Scientist: The target is a DUF4265 domain-containing protein from Gammaproteobacteria, possibly just one domain of it: MNVNDEYVKVTFPLKRDKNGYPPTDYESIWTKKNNENHYIIDNIPFYIYGISKGDSVIFHLEQGEYFVSKITQRGGHSTFRVYVFNQKNLNSILKKIQQLGCFTSSSTNSTYFSLDVPPSIDLSIIDNYLSNLTISGIIEYEDACIQHKGISKNRKLECESLFNIIFKGSP

The starting design is a 70-residue minibinder: MREVEPLTLDDILALHSDNGYDEPNPLGPAEQRFFATPAGRAIIEFAETEAGRRAYAQLHVERIRERRRR

The two are predicted to dock like this:
Amino acid sequence: MNVNDEYVKVTFPLKRDKNGYPPTDYESIWTKKNNENHYIIDNIPFYIYGISKGDSVIFHLEQGEYFVSKITQRGGHSTFRVYVFNQKNLNSILKKIQQLGCFTSSSTNSTYFSLDVPPSIDLSIIDNYLSNLTISGIIEYEDACIQHKGISKNRKLECESLFNIIFKGSP
Amino acid sequence: MREVEPLTLDDILALHSDNGYDEPNPLGPAEQRFFATPAGRAIIEFAETEAGRRAYAQLHVERIRERRRR
Repeated sequence: MNVNDEYVKVTFPLKRDKNGYPPTDYESIWTKKNNENHYIIDNIPFYIYGISKGDSVIFHLEQGEYFVSKITQRGGHSTFRVYVFNQKNLNSILKKIQQLGCFTSSSTNSTYFSLDVPPSIDLSIIDNYLSNLTISGIIEYEDACIQHKGISKNRKLECESLFNIIFKGSP
Repeated sequence: MREVEPLTLDDILALHSDNGYDEPNPLGPAEQRFFATPAGRAIIEFAETEAGRRAYAQLHVERIRERRRR
């Protein structure tokens, strides 16, 4: 199937656990075709684990919709998810994250957001900042996808394990 | 135990905006079909209440904490 155009919205089928997490059976994310005709994840993923903005995917057409078949290349971005316990701290935390060269995706005024760490950013800097806020009781955060070099293989493998649990299309 | 702020309905629906000037990421066709099913409608009805959105926030926090125990 030829995919026309620069932008294609792709869908990850998700498996909900016994507690209802994630609260949906699907997550659809924009991709953008690059100069090498690869489709690159162009949003910061919110529920799926083990994939980041900047990764390449292939997909197949089913019932008029593009479903992800597999991840073909890594773009080197890491992804965190962050929950802020007190709304009063949200804006200062978001500003600091932006100052550190990272990006976020959230709904308006939400204390829960996804965080993109580009490959050019030293992960330890943002990770230490988030860890200090966690120790202080200001946030909780989790690894969603870890691709940066110099990071424990256990952190990378755990995100891949979660991908295998939550991605319904996994073998 | 820390008090949790409820999530928004848009969090549940994954209707988020990147701070890089992109338009919000609207629901795709499969997501729209799911939320029209009885199971998806039940999720939305629960999330329309503050208590429901708080329960989802607690679920997210508890999952993060379980991972950190290791």

Where does it sit?

Colleague: A long binder loop runs past target N43 and T104 to S107. Helix 2 lies against target Y26, and helix 4 spans target Y21, Y83 and the acidic E140 and E142. All structures and outcomes here are computed, with none measured by experiment.

Scientist: Each candidate alters the best design so far, the template. Does E3D+I12L+L59T favour binding or disfavour it?

Colleague: Neither, the prediction suggests, so the template stays. In helix 1, L12 trades packing on target P23 for a backbone hydrogen bond to target Y47. In helix 4, T59 loses target Y21, while loop position 3 remains peripheral.

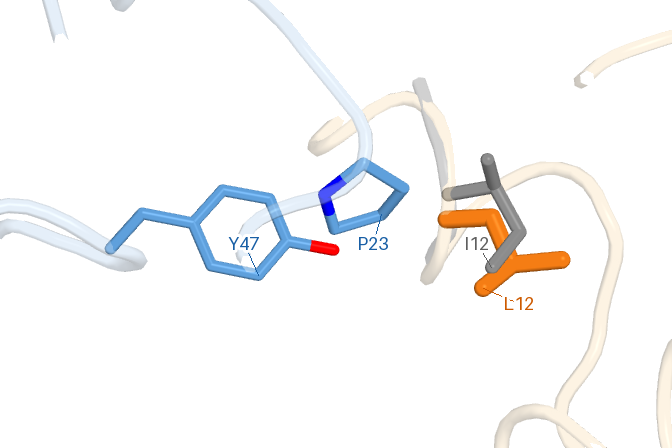
Binder I12L near target P23 and Y47, with the old side chain gray, the new one orange and target residues blue. Each close-up shows one of several predicted models, with close polar atoms joined by dashes; the text goes by what most predictions agree on, which may be fewer bonds.

Scientist: I claim A14G+F35W+L59M binds better than the template. Agree or disagree?

Colleague: Agree, it is predicted to bind better and becomes the template. Flexible M59 reaches target G20 as well as Y21. W35 in helix 2 keeps the contact with target T24, and loop residue G14 gives up target Y47. The credit can't be divided among them.

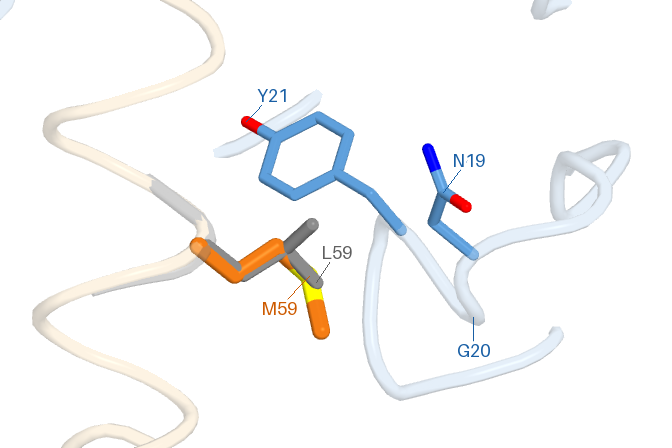
Binder L59M beside target N19, G20 and Y21.

Scientist: Does F34N compromise recognition of the target?

Colleague: Yes, predicted recognition suffers, so F34 stays. Its ring, on helix 2, covers target R16, T24, D25 and Y26. Asparagine keeps Y26 and hydrogen bonds to T24, which apparently can't replace broad aromatic packing.

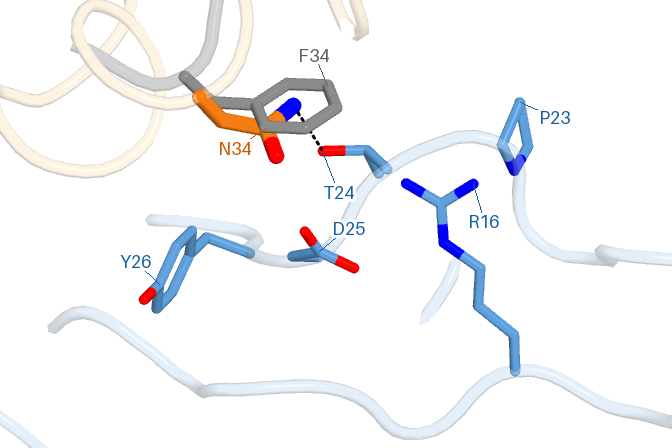
Binder F34N among target R16, P23, T24, D25 and Y26.

Scientist: Does S17L+A30T help or hinder binding?

Colleague: It hinders predicted binding and is dropped. T30 in helix 2 adds packing on target F67 and a hydrogen bond to target E65, but loop residue L17 loses a backbone bond to target S105. Either substitution could be responsible.

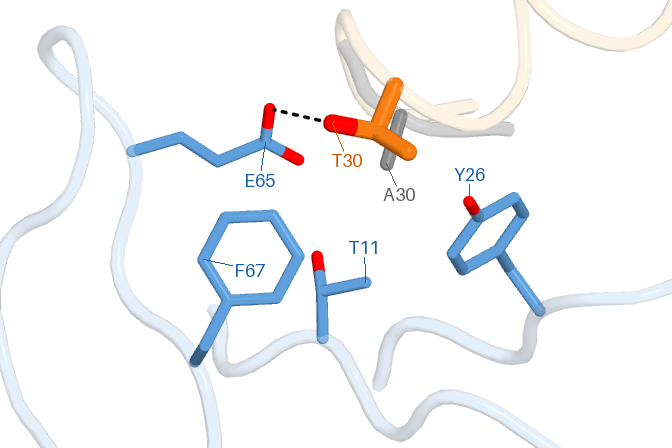
Binder A30T near target T11, Y26, E65 and F67.

Scientist: Suppose I say D10Q+D18E+A30L beats the template.

Colleague: I disagree: predicted binding is far worse, and the template stands. Loop residue E18 gains a salt bridge to target K53 but loses its hydrogen bond to target S105. L30 adds packing, yet binder F34 loses target Y26, and Q10 stays marginal. A longer acid may fit the loop poorly, or leucine may crowd helix 2.

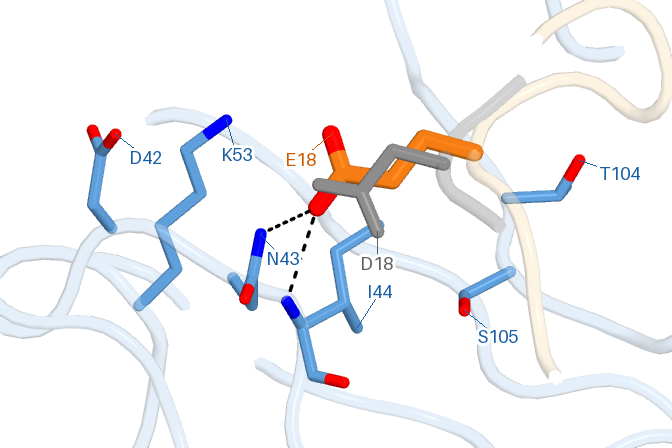
Binder D18E near target D42, N43, I44, K53, T104 and S105.

Scientist: Does I12P impair recognition?

Colleague: Yes, severely in the model, so I12 stays. Packing on target P23 disappears, the binder shifts, and its V4 and E5 lose target Y83. Proline lacks a backbone NH and probably distorts helix 1.

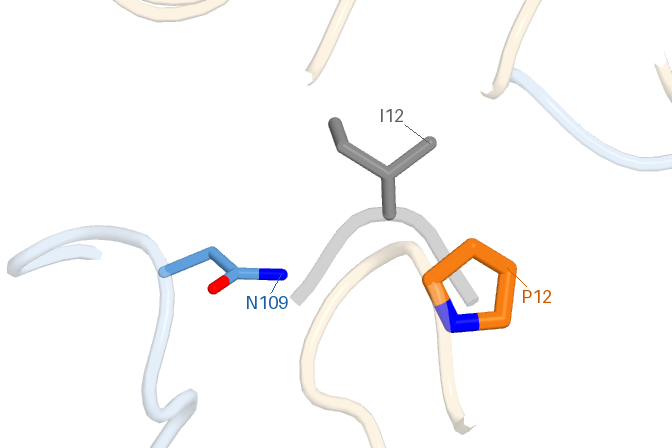
Binder I12P near target N109, with the old binder laid onto the new pose.

Scientist: Is Y21R+I64M favourable or unfavourable?

Colleague: Favourable, by prediction, and it becomes the template. Binder loop position 21 goes from no lasting contact to a salt bridge with target D42, despite the positive target K53 nearby. In helix 4, M64 keeps target E140 to E142 and extends to R81, V82, Y83 and Y112. Charge pairing and longer nonpolar reach could both contribute.

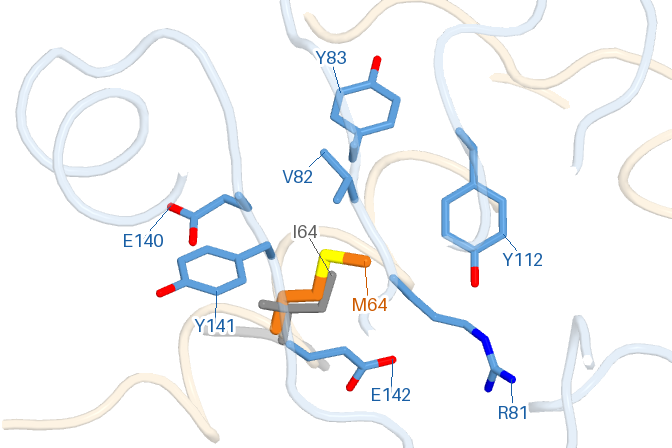
Binder I64M among target R81, V82, Y83, Y112, E140, Y141 and E142.

Scientist: My claim is that H60F is a better binder. Agreed?

Colleague: Agreed, it is expected to bind better, and it is the new template. Histidine on helix 4 touches target Y21 and Y112, while phenylalanine also reaches P23 and Y47. That largely aromatic pocket seems to prefer a larger, nonpolar ring.

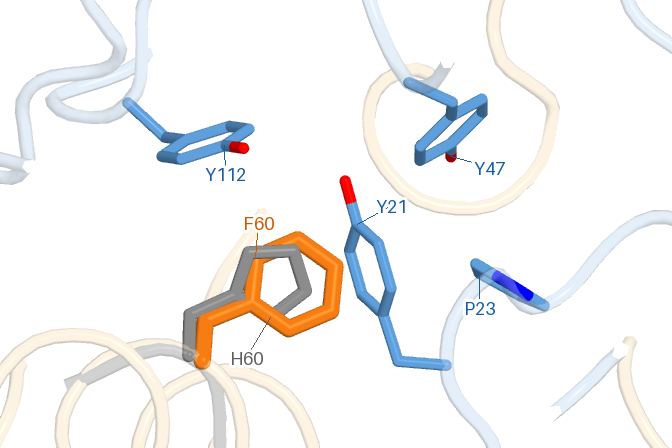
Binder H60F among target Y21, P23, Y47 and Y112.

Scientist: Does L15Y compromise recognition?

Colleague: No, predicted recognition is unaffected, and the template keeps L15. Both side chains merely graze target S107 from the loop, so the ring presumably has little to pack against.

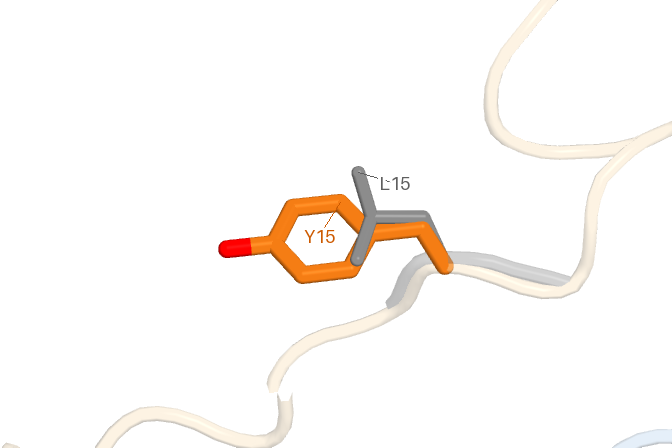
Binder L15Y, with no target residue close enough to draw.

Scientist: Does V61E favour binding or disfavour it?

Colleague: Neither, it seems from the model, so V61 stays. Glutamate still packs from helix 4 on target Y83 and F85. It nears the like-charged target E140, and binder R65 loses its salt bridge there, with no evident net cost.

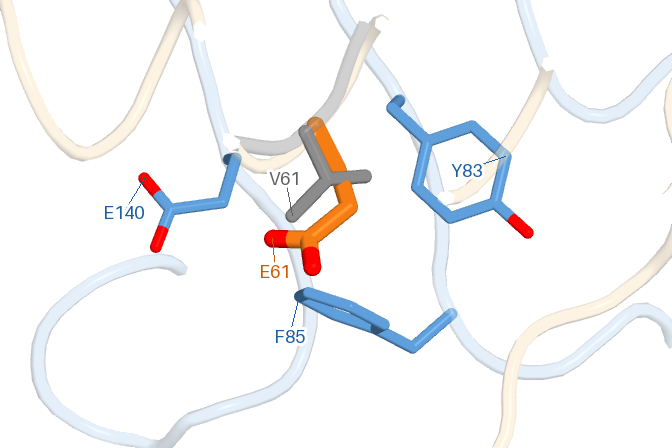
Binder V61E near target Y83, F85 and E140.

Scientist: I propose that E5K+F60A improves on the template.

Colleague: I disagree; it is predicted to bind worse and is set aside. Loop residue K5 keeps the backbone bond to target Y83 and adds target Q87, but A60 loses target P23 and Y47. I suspect the underfilled pocket.

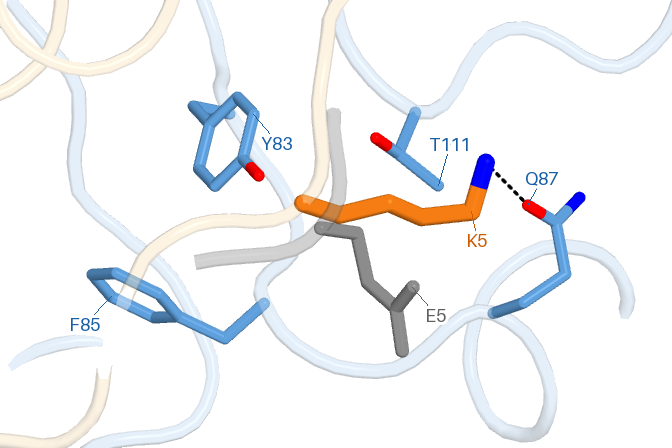
Binder E5K near target Y83, F85, Q87 and T111.

Scientist: Does R63M+R68K weaken recognition?

Colleague: No, it is computed to be about equal, and the template is unchanged. On helix 4, M63 loses target D17 and Y49, but binder R67 takes over both, perhaps compensating. K68 exchanges a salt bridge with target E140 for contact with Y141.

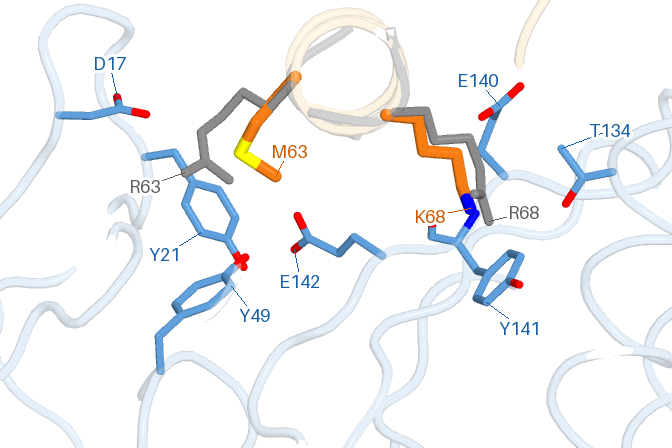
Binder R63M+R68K near target D17, Y21, Y49, T134, E140, Y141 and E142.

Scientist: Does L7M+G28S help or hurt?

Colleague: Neither, by prediction, so it isn't kept. In the binder's loops, M7 retains target Y112 but loses Y83, and the new serine hydrogen bonds to the target's own S28. These changes may be minor or may cancel.

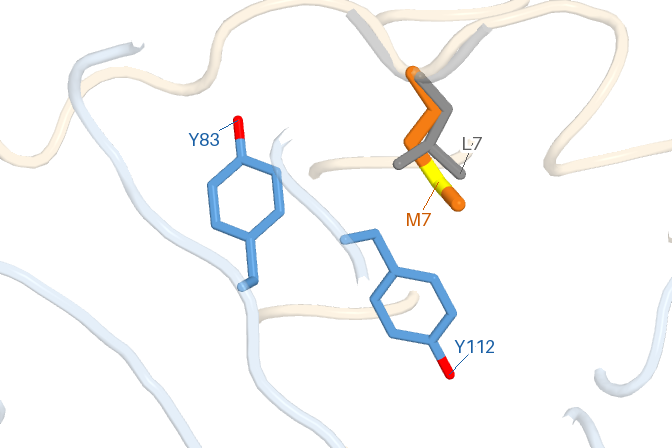
Binder L7M beside target Y83 and Y112.

Scientist: Claim: V4L+L13Y outdoes the template. Agree?

Colleague: Disagree; predicted binding is about equal, so the template holds. Loop residue L4 covers target Y83 and F85 as valine does, and position 13 in helix 1 makes no lasting contact either way.

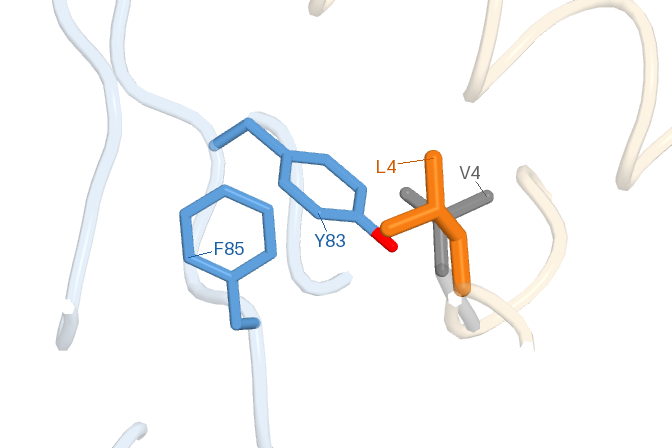
Binder V4L beside target Y83 and F85.

Scientist: Is recognition compromised by E5R?

Colleague: No, the prediction is level, and E5 stays. This position bonds to target Y83 through its backbone, which may explain why reversing the charge is tolerated. That strengthens my suspicion of F60A in the E5K+F60A candidate.

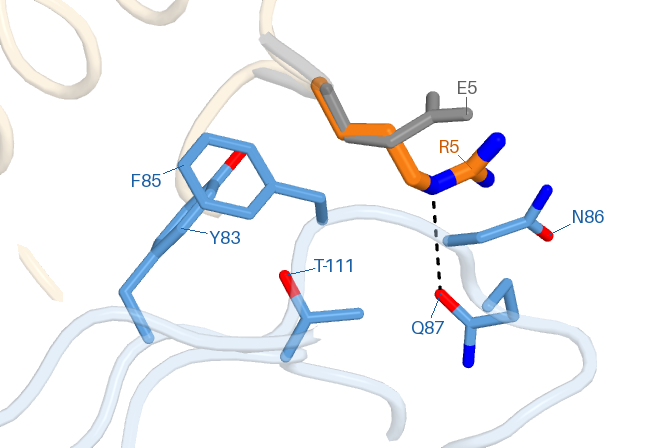
Binder E5R near target Y83, F85, N86, Q87 and T111.

Scientist: Does D18N+A30G+R65Y favour binding or disfavour it?

Colleague: It disfavours predicted binding and is dropped. N18 keeps its hydrogen bond to target N43 but loses I44 and S105. G30 loses packing on target Y26, and Y65 cannot form the salt bridge with target E140. The loop's reduced hydrogen bonding is a plausible cause, though nothing isolates it.

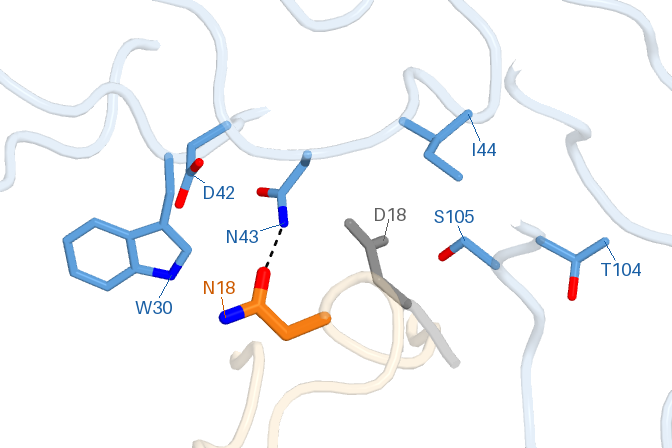
Binder D18N near target W30, D42, N43, I44, T104 and S105.

Scientist: Say L27R+E31A+F60A is the stronger binder. Do you agree?

Colleague: No, it is modelled as weaker, and the template remains. A60 again loses target P23 and Y47, and A31 in helix 2 largely lets go of target Y26 to S28. Loop residue R27 gains a backbone bond to target K9, apparently too little to offset the lost packing.

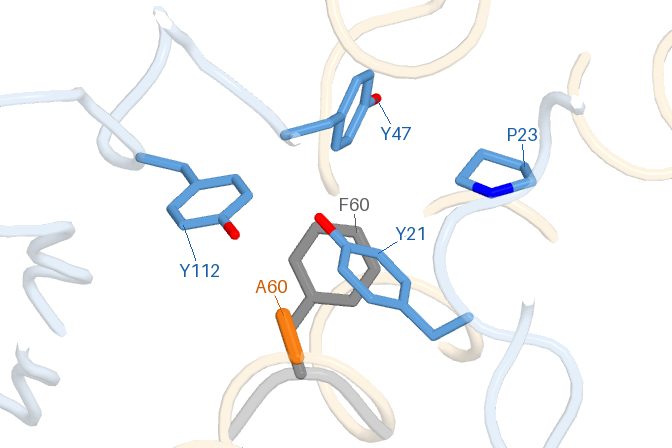
Binder F60A among target Y21, P23, Y47 and Y112.

Scientist: Does R65S+R67A compromise recognition?

Colleague: No, predicted recognition holds steady, and the template keeps both arginines. Helix 4 loses their salt bridges to target E140, E142 and E158, while binder R63 picks up E142. The neighbouring arginines may cover for one another.

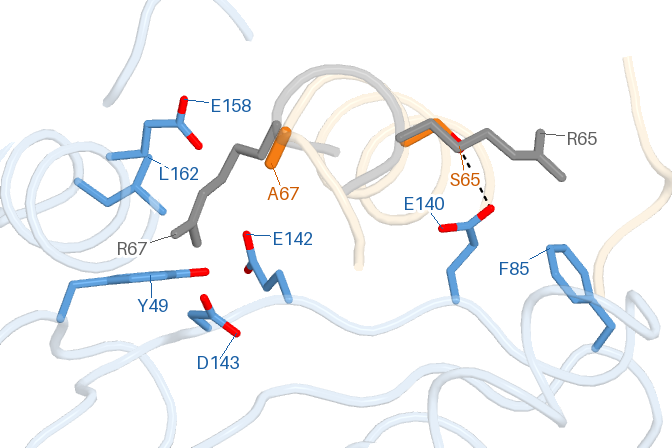
Binder R65S+R67A near target Y49, F85, E140, E142, D143, E158 and L162.

Scientist: Which design is best overall?

Colleague: The one carrying A14G+Y21R+F35W+L59M+H60F+I64M, predicted to bind far better than the start, with a confidently modelled interface: MREVEPLTLDDILGLHSDNGRDEPNPLGPAEQRFWATPAGRAIIEFAETEAGRRAYAQMFVERMRERRRR

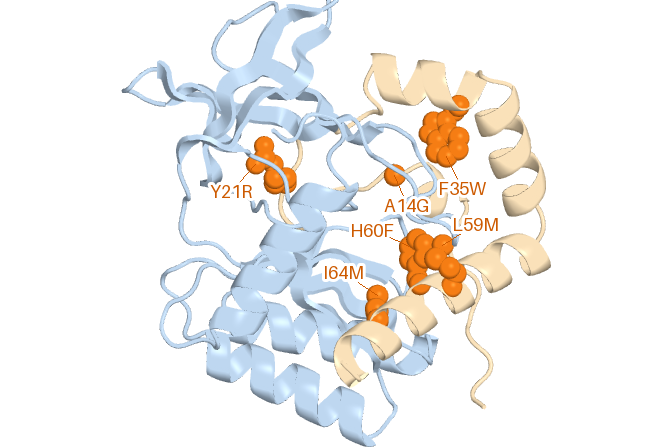
The final complex, with the target pale blue, the binder pale orange and side chains that differ from the start as orange spheres.

Scientist: So what does this target want from a binder?

Colleague: The predictions most clearly favour aromatic packing: binder F60 among target Y21, P23, Y47 and Y112, and binder F34 across target T24 to Y26. They also favour M59 and M64 for nonpolar reach, W35 on target P23 and T24, and R21 opposite target D42, although these arrive in combinations.

With the same caveat, they favour keeping the binder's S17 and D18 for hydrogen bonds around target S105, and A30 and E31 against target Y26. Binder positions 4, 5, 13, 15 and 61 tolerate the changes tried, and the arginines ending helix 4 look partly redundant. The predictions argue against proline at 12, shrinking the rings at 34 or 60, and trading broad packing for a lone hydrogen bond.